User: The target is a DUF6841 domain-containing protein from Chloroflexota. The site pairs an acidic helix with a neighbouring strand, so a binder has to accommodate charged side chains, nonpolar patches and backbone groups close together. How does this nanobody approach it?

Target: MADAAAESTLEEVERDIQRYNSAFIEVNRTGDSSLMRPWMRLPVMVFRNGSVLALTTHDDLDAHYSRMAASLNGTGYERSILDNFAITLVNPTTALVNCHARRLRTDGSVLQEFDASYIMASDVDHWRVACLLSRR

Starting nanobody: QVQLQESGGGLVQPGGSLRLSCAASGSITRIKGAGWYRQTPGNQRELVATITSDGDIDYADSLKGRFTISRENAENTVYLQMNSLKPEDTAIYYCKYFITLNGGLMTLYWGQGTQVTVSS

Predicted structure:
């Protein structure tokens, strides 16, 4: 029972990080950064380059993903693949996700390739990203 | 840290056989279960077979009888024997493990995938 519940929970985390990825792809296709809101748990903490950035409002979140989309404009970006998951259930409502990310151009070539880490938090009916962690 | 290594894929003619393996290495306290999945472009990954630490085995209905999952506990390795291969079996095959790490945390790991191509 307990092991089966943890396994099911880990699969929900994987499902929802993939839904986060799908939303990111759609933001870049449509320009609508609000599509990220269902997959993010405010406040969201971004650990990057020795800094900690807090996204505390929907406006902060929208602006962050608008800047991300702008940075990919003109690069040929089409979609991202997340794979090679290692997902740990830290407690019943908190998971650490490690994976590999490839950003692909419309011609199928690799635009960027990197490892990604996330902390996800459970909500009533799905998991949301609460931290984006740089492995560097 | 845990690493998974799939091997045994490749090109085979219809009717042929392949044996995939997926070895788990690293800081493993207990393996709870393992499985094989496959994916073709544009489609979701689909279950092929699972095996639990208690020895319970499950297969996708369409593959029962042609594919056999097994494991070698001493080597932390799971195998998929694939017989009577058909062109529609062409896919990337991925292993998945549920593992308890040192410290007791339940963890899910996916392998990187190995290509199987069945071509006439």
């Amino acid at each position: 029972m307990a092991d089966a519940a943890a396994e099911s929970t880990l699969e929900e985390v994987e499902r929802d990080i993939q839904r986060y990825n799908s939303a990111f792809i759609e933001v870049n296709r449509t320009g609508d950064s609000s599509l990220m809101r269902p997959w993010m748990r405010l406040p969201v903490m971004v650990f990057r380059n020795g800094s900690v950035l807090a996204l505390t409002t929907h406006d902060d979140l929208d602006a962050h993903y608008s800047r991300m989309a702008a940075s990919l404009n003109g690069t040929g970006y089409e979609r991202s693949i997340l794979d090679n998951f290692a997902i740990t259930l830290v407690n019943p409502t908190t998971a650490l996700v490690n994976c590999h990310a490839r950003r692909l151009r419309t011609d199928g070539s690799v635009l960027q390739e990197f490892d990604a880490s996330y902390i996800m938090a459970s909500d009533v009916d799905h998991w949301r990203v609460a931290c984006l962690l740089s492995r560097r | 840290q845990v690493q998974l290594q799939e091997s045994g894929g490749g090109l085979v003619q219809p009717g042929g056989s392949l044996r995939l393996s997926c070895a788990a290495s690293g800081s493993i306290t207990r393996i709870k279960g393992a499985g094989w999945y496959r994916q073709t472009p544009g489609n979701q990954r689909e279950l092929v077979a699972t095996i639990t630490s208690d020895g319970d085995i499950d297969y996708a209905d369409s593959l029962k009888g042609r594919f056999t999952i097994s494991r070698e506990n001493a080597e932390n390795t799971v195998y998929l024997q694939m017989n009577s291969l058909k062109p529609e079996d062409t896919a990337i095959y991925y292993c998945k493990y549920f593992i308890t790490l040192n410290g007791g945390l339940m963890t899910l790991y996916w392998g990187q995938g190995t290509q199987v191509t069945v071509s006439s």

Model: Numbering runs sequentially along each chain, with no antibody scheme. The nanobody's M106, L108 and W110 form backbone hydrogen bonds with the target's L89, I87 and F85. Along the target helix, the binder's K32 and K96 form salt bridges with D3 and E11, while its F98 and L108 cover L10. All structures and binding changes here come from a model's assessment of each interface, not from measurement. Each variant is compared with the template, the best design so far.

User: Is predicted binding preserved, improved, or reduced following F98W?

Model: Greatly reduced. The binder's F98, in CDR3, rests against the target's E7, L10 and E11. With tryptophan, the model cannot place the nanobody reliably, which suggests the larger ring does not fit.

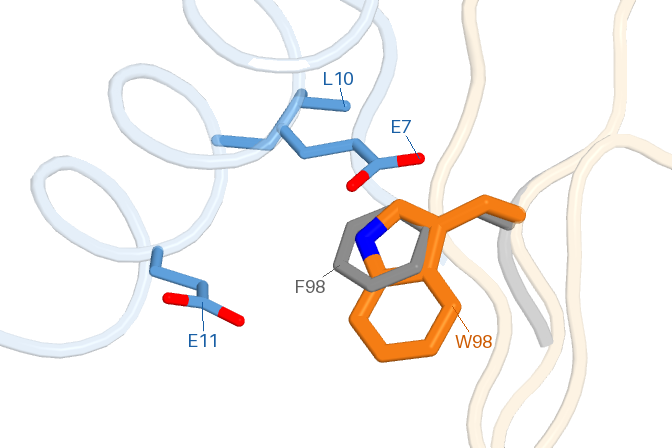
F98W beside target E7, L10 and E11, with the old side chain gray, the new one orange and target residues blue. These views use one predicted model apiece and draw its polar contacts as dashes; a bond that most other predictions lack is treated as absent in the text.

User: Rate G33K: is it predicted to help, hurt, or be neutral?

Model: It helps. The CDR1 glycine has no consistent target contact, whereas lysine lies against the target's E7 and forms a salt bridge. Pairing another of the helix's carboxylates probably explains the gain. This variant becomes the template.

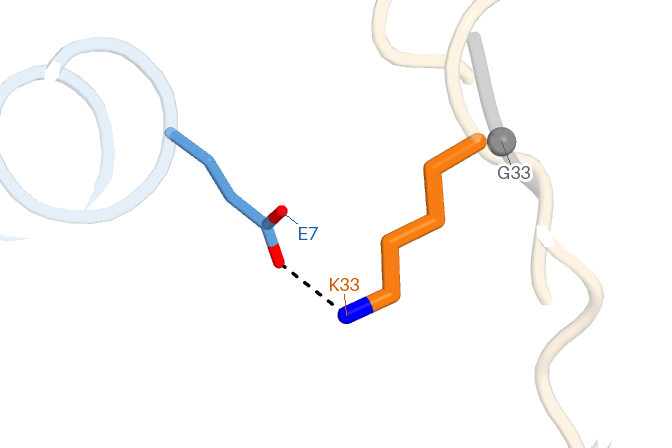
G33K near target E7.

User: Does L108H improve predicted binding?

Model: No, it makes it much worse. Histidine keeps this CDR3 position's contact with target L10 and its backbone bond to I87, and also touches E11. Meanwhile, the binder's F98 leaves E11 and picks up D3 and A6. A polar ring seems to disturb the packing that leucine supports.

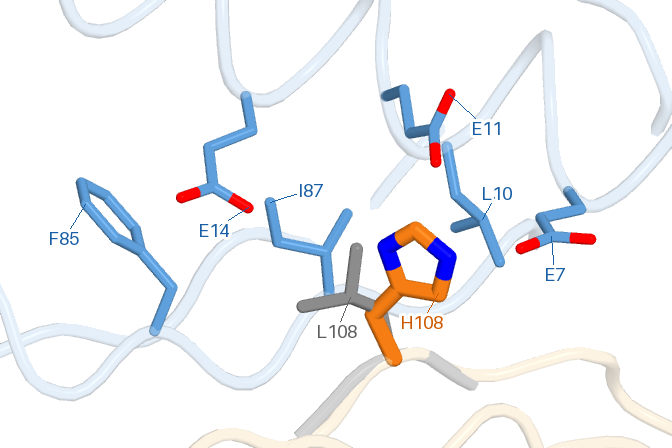
L108H with target E7, L10, E11, E14, F85 and I87.

User: Does K32L strengthen or weaken the modelled complex?

Model: It does neither. Leucine in this CDR1 position still touches the target's D3 but cannot form the salt bridge, so that charge pair appears dispensable. The template keeps K32.

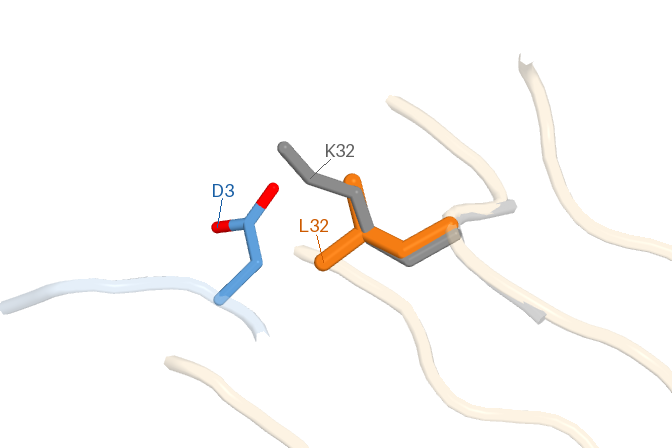
K32L beside target D3.

User: What happens to predicted binding with K33N+K96L?

Model: It is sharply reduced. The mutations remove the lysines that pair with the target's E7 and E11, and no dependable bound arrangement emerges. Losing both charges is a plausible cause, though this variant cannot separate their effects.

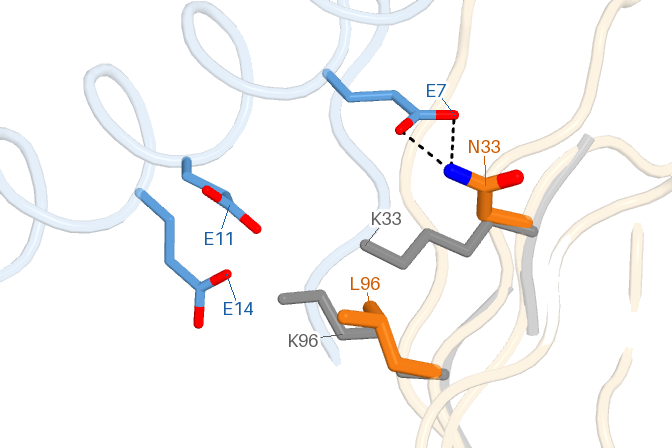
K33N+K96L with target E7, E11 and E14.

User: How does K96M alone rate in the predictions?

Model: It hurts. Methionine, at the base of CDR3, gives up the salt bridge to target E11 and only grazes E7. The binder's F98 also loses E11, among other shifts, and a new bridge from its R45 to target E14 does not compensate. Methionine is about as long as lysine, so the charge is probably what counts.

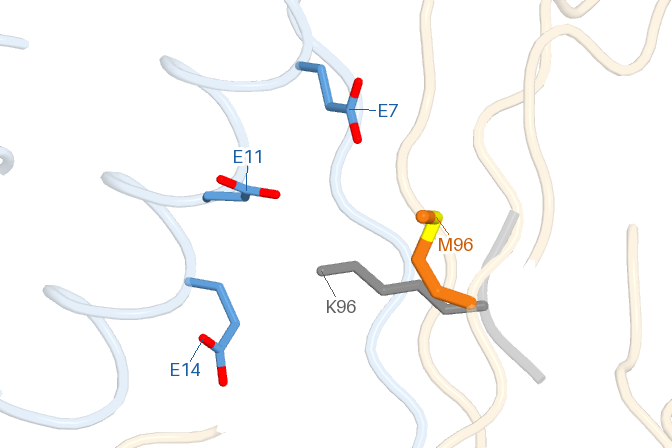
K96M near target E7, E11 and E14.

User: Is L108D expected to improve binding?

Model: No, it makes it far worse, leaving the nanobody without a convincing placement. Aspartate replaces the leucine covering target L10 with a negative charge beside an acidic helix. Together with the histidine result, this suggests the position needs a nonpolar side chain.

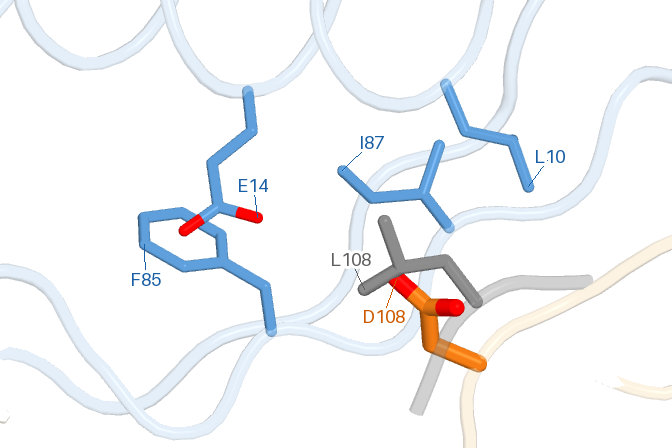
L108D with target L10, E14, F85 and I87.

User: Is the predicted complex stronger or weaker with K32H+F98R?

Model: Much weaker, and the model settles on no trustworthy arrangement. The variant replaces both the lysine paired with target D3 and the ring lying on E7, L10 and E11. Earlier variants make F98R the likelier culprit, but neither mutation is isolated here.

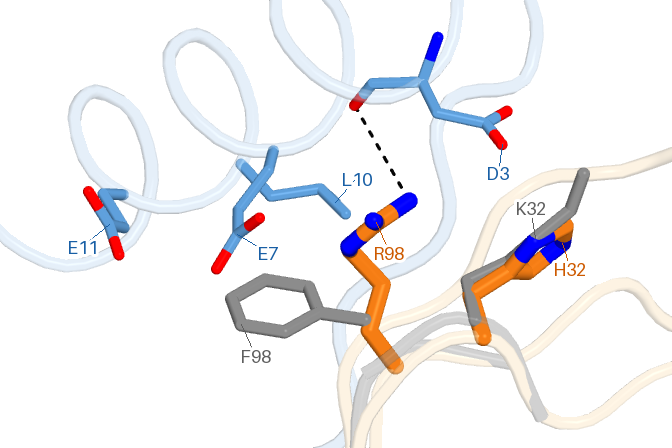
K32H+F98R with target D3, E7, L10 and E11.

User: Does F98H preserve, improve, or reduce predicted binding?

Model: It reduces it. Histidine still touches the target's E7 and L10, and trades packing against E11 for a hydrogen bond. That bond apparently cannot replace phenylalanine's nonpolar surface. Given the tryptophan result, both size and polarity seem to matter.

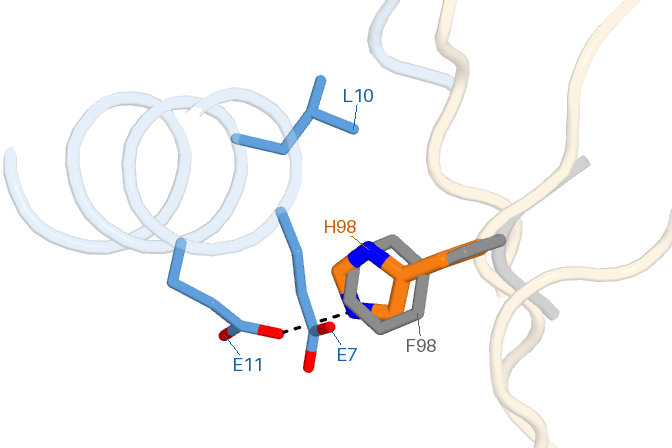
F98H beside target E7, L10 and E11.

User: Rate T107A: helpful, harmful, or neutral in the model?

Model: Helpful. In the template, this CDR3 threonine touches the target's I87 and T88 and hydrogen-bonds to T88. Alanine keeps only the packing against T88, and the binder's M106 loses touch with target D3. These losses do not explain the gain, though a smaller side chain might let the strands settle together. T107A joins the template.

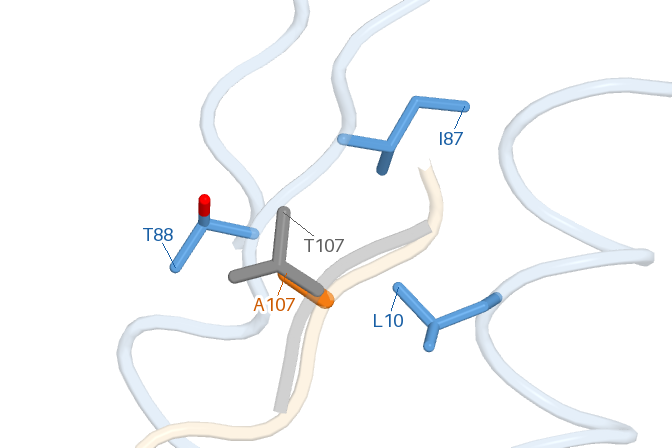
T107A with target L10, I87 and T88.

User: Does K32L improve predicted binding on this template?

Model: No, it is roughly neutral again. Contact with target D3 survives without the salt bridge, reinforcing the inference that this charge contributes little. K32 stays.

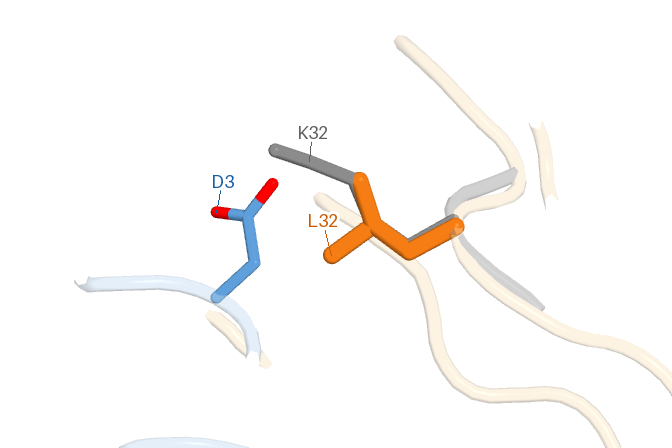
K32L next to target D3.

User: Would K33Y be expected to strengthen or weaken the complex?

Model: It weakens it greatly. Tyrosine still lies against the target's E7, but the salt bridge is gone. Contact alone appears to be a poor substitute for a positive charge here.

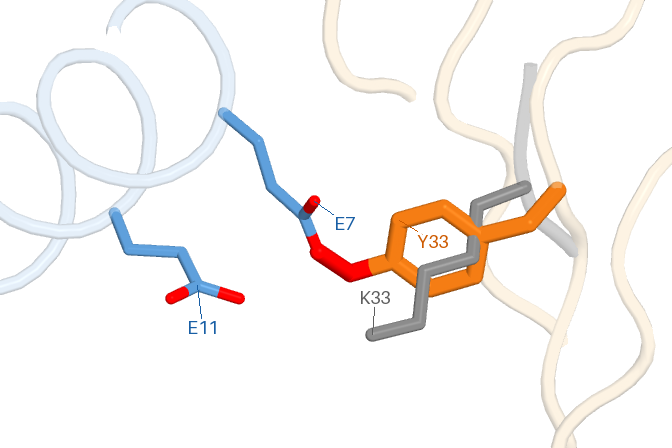
K33Y with target E7 and E11.

User: Is modelled binding preserved, improved, or reduced following I31V+M106H?

Model: Improved. Position 31, in CDR1, has no lasting target contact with either side chain. At 106, histidine keeps methionine's contact with target A6 and the backbone bond to L89, and adds a hydrogen bond to the backbone of M1. The binder's R30 also gains a salt bridge to target D3. Either new interaction could contribute, and neither mutation can take sole credit. Both enter the template.

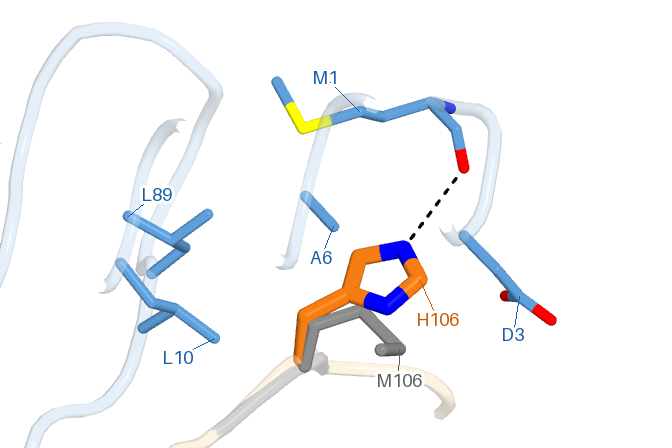
M106H with target M1, D3, A6, L10 and L89.

User: On this template, is K33Y predicted to help, hurt, or be neutral?

Model: It hurts, though less severely than before. Tyrosine now only brushes the target's E7, and the salt bridge is again lost. The preference for lysine holds in both backgrounds.

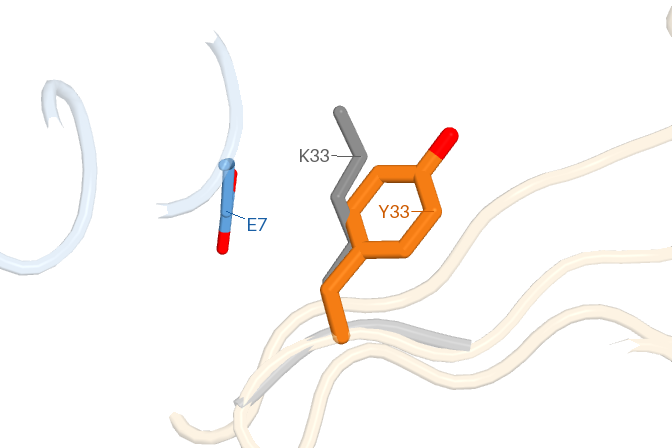
K33Y near target E7.

User: Does L105F improve computed binding?

Model: No, it is about neutral. The CDR3 leucine touches the target's T88, and phenylalanine reaches V90 as well. This spot seems to have room for a ring without rewarding the extra contact, so L105 remains.

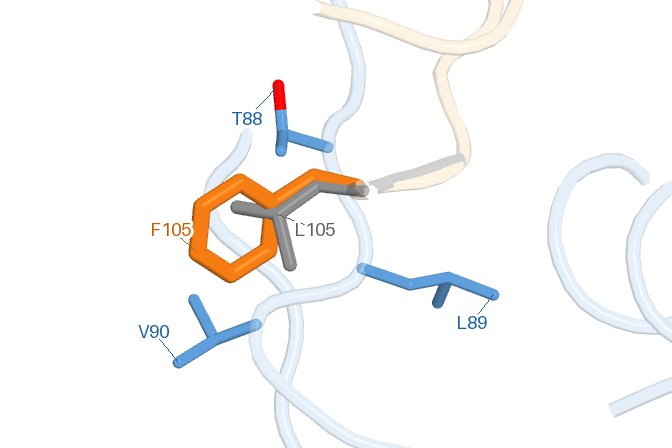
L105F with target T88, L89 and V90.

User: Does R30Y+H106V strengthen or weaken the predicted complex?

Model: It weakens it. Tyrosine at CDR1 position 30 loses the salt bridge to target D3 and finds no stable replacement. Valine at 106 touches target A6 and L89 and keeps the backbone bond to L89, but loses the hydrogen bond to M1. The two polar interactions may well be useful, although their separate shares are unknown.

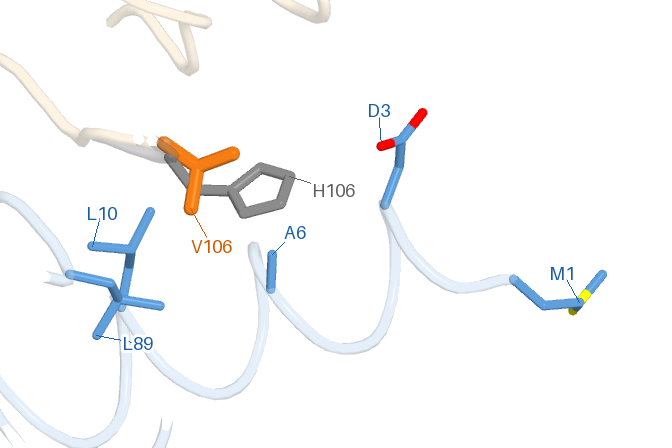
H106V with target M1, D3, A6, L10 and L89.

User: Is predicted binding preserved, improved, or reduced with K96H?

Model: Reduced. Histidine, shorter and mostly uncharged, loses the salt bridge to target E11 and makes no regular target contact. The binder's F98 shifts from E11 toward D3 and A6, and its R30 loses the bridge to D3. As with methionine, this suggests that lysine helps hold the nanobody in position along the helix.

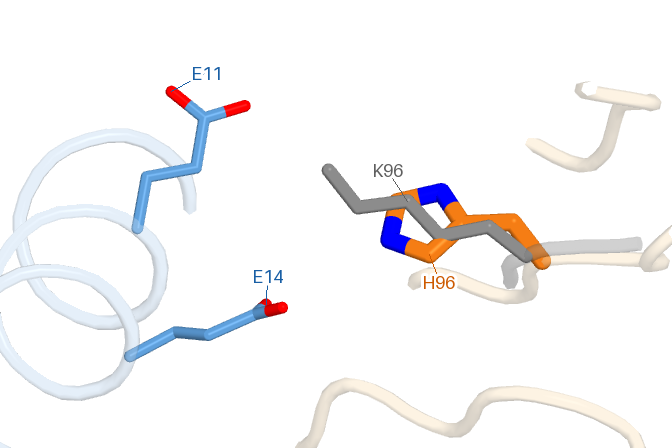
K96H near target E11 and E14.

User: Which design comes out best overall?

Model: The one carrying I31V+G33K+M106H+T107A. Its interface is modelled with confidence, and its predicted binding is far better than the starting nanobody's.

Best design: QVQLQESGGGLVQPGGSLRLSCAASGSITRVKKAGWYRQTPGNQRELVATITSDGDIDYADSLKGRFTISRENAENTVYLQMNSLKPEDTAIYYCKYFITLNGGLHALYWGQGTQVTVSS

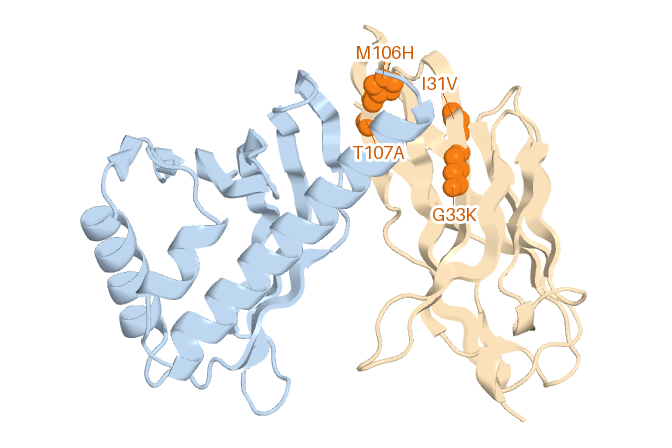
The whole final complex, with the target pale blue, the binder pale orange and side chains that differ from the start as orange spheres.

User: So what does this target want from a binder?

Model: Along the helix, the predictions favor lysines at binder positions 33 and 96, paired with the target's E7 and E11, and nonpolar cover for target L10 from F98 and L108. Along the strand, the best design retains backbone bonds from binder positions 106, 108 and 110 to target L89, I87 and F85, with W110 also hydrogen-bonding to E14. Alanine is preferred to threonine at 107. H106 and R30 appear useful near the target's M1 and D3, though that evidence comes from paired mutations. Binder positions 32 and 105 tolerate the nonpolar replacements tried.

The predictions argue against removing the charge at 33 or 96, putting a larger or more polar ring at 98, or placing a polar or acidic side chain at 108.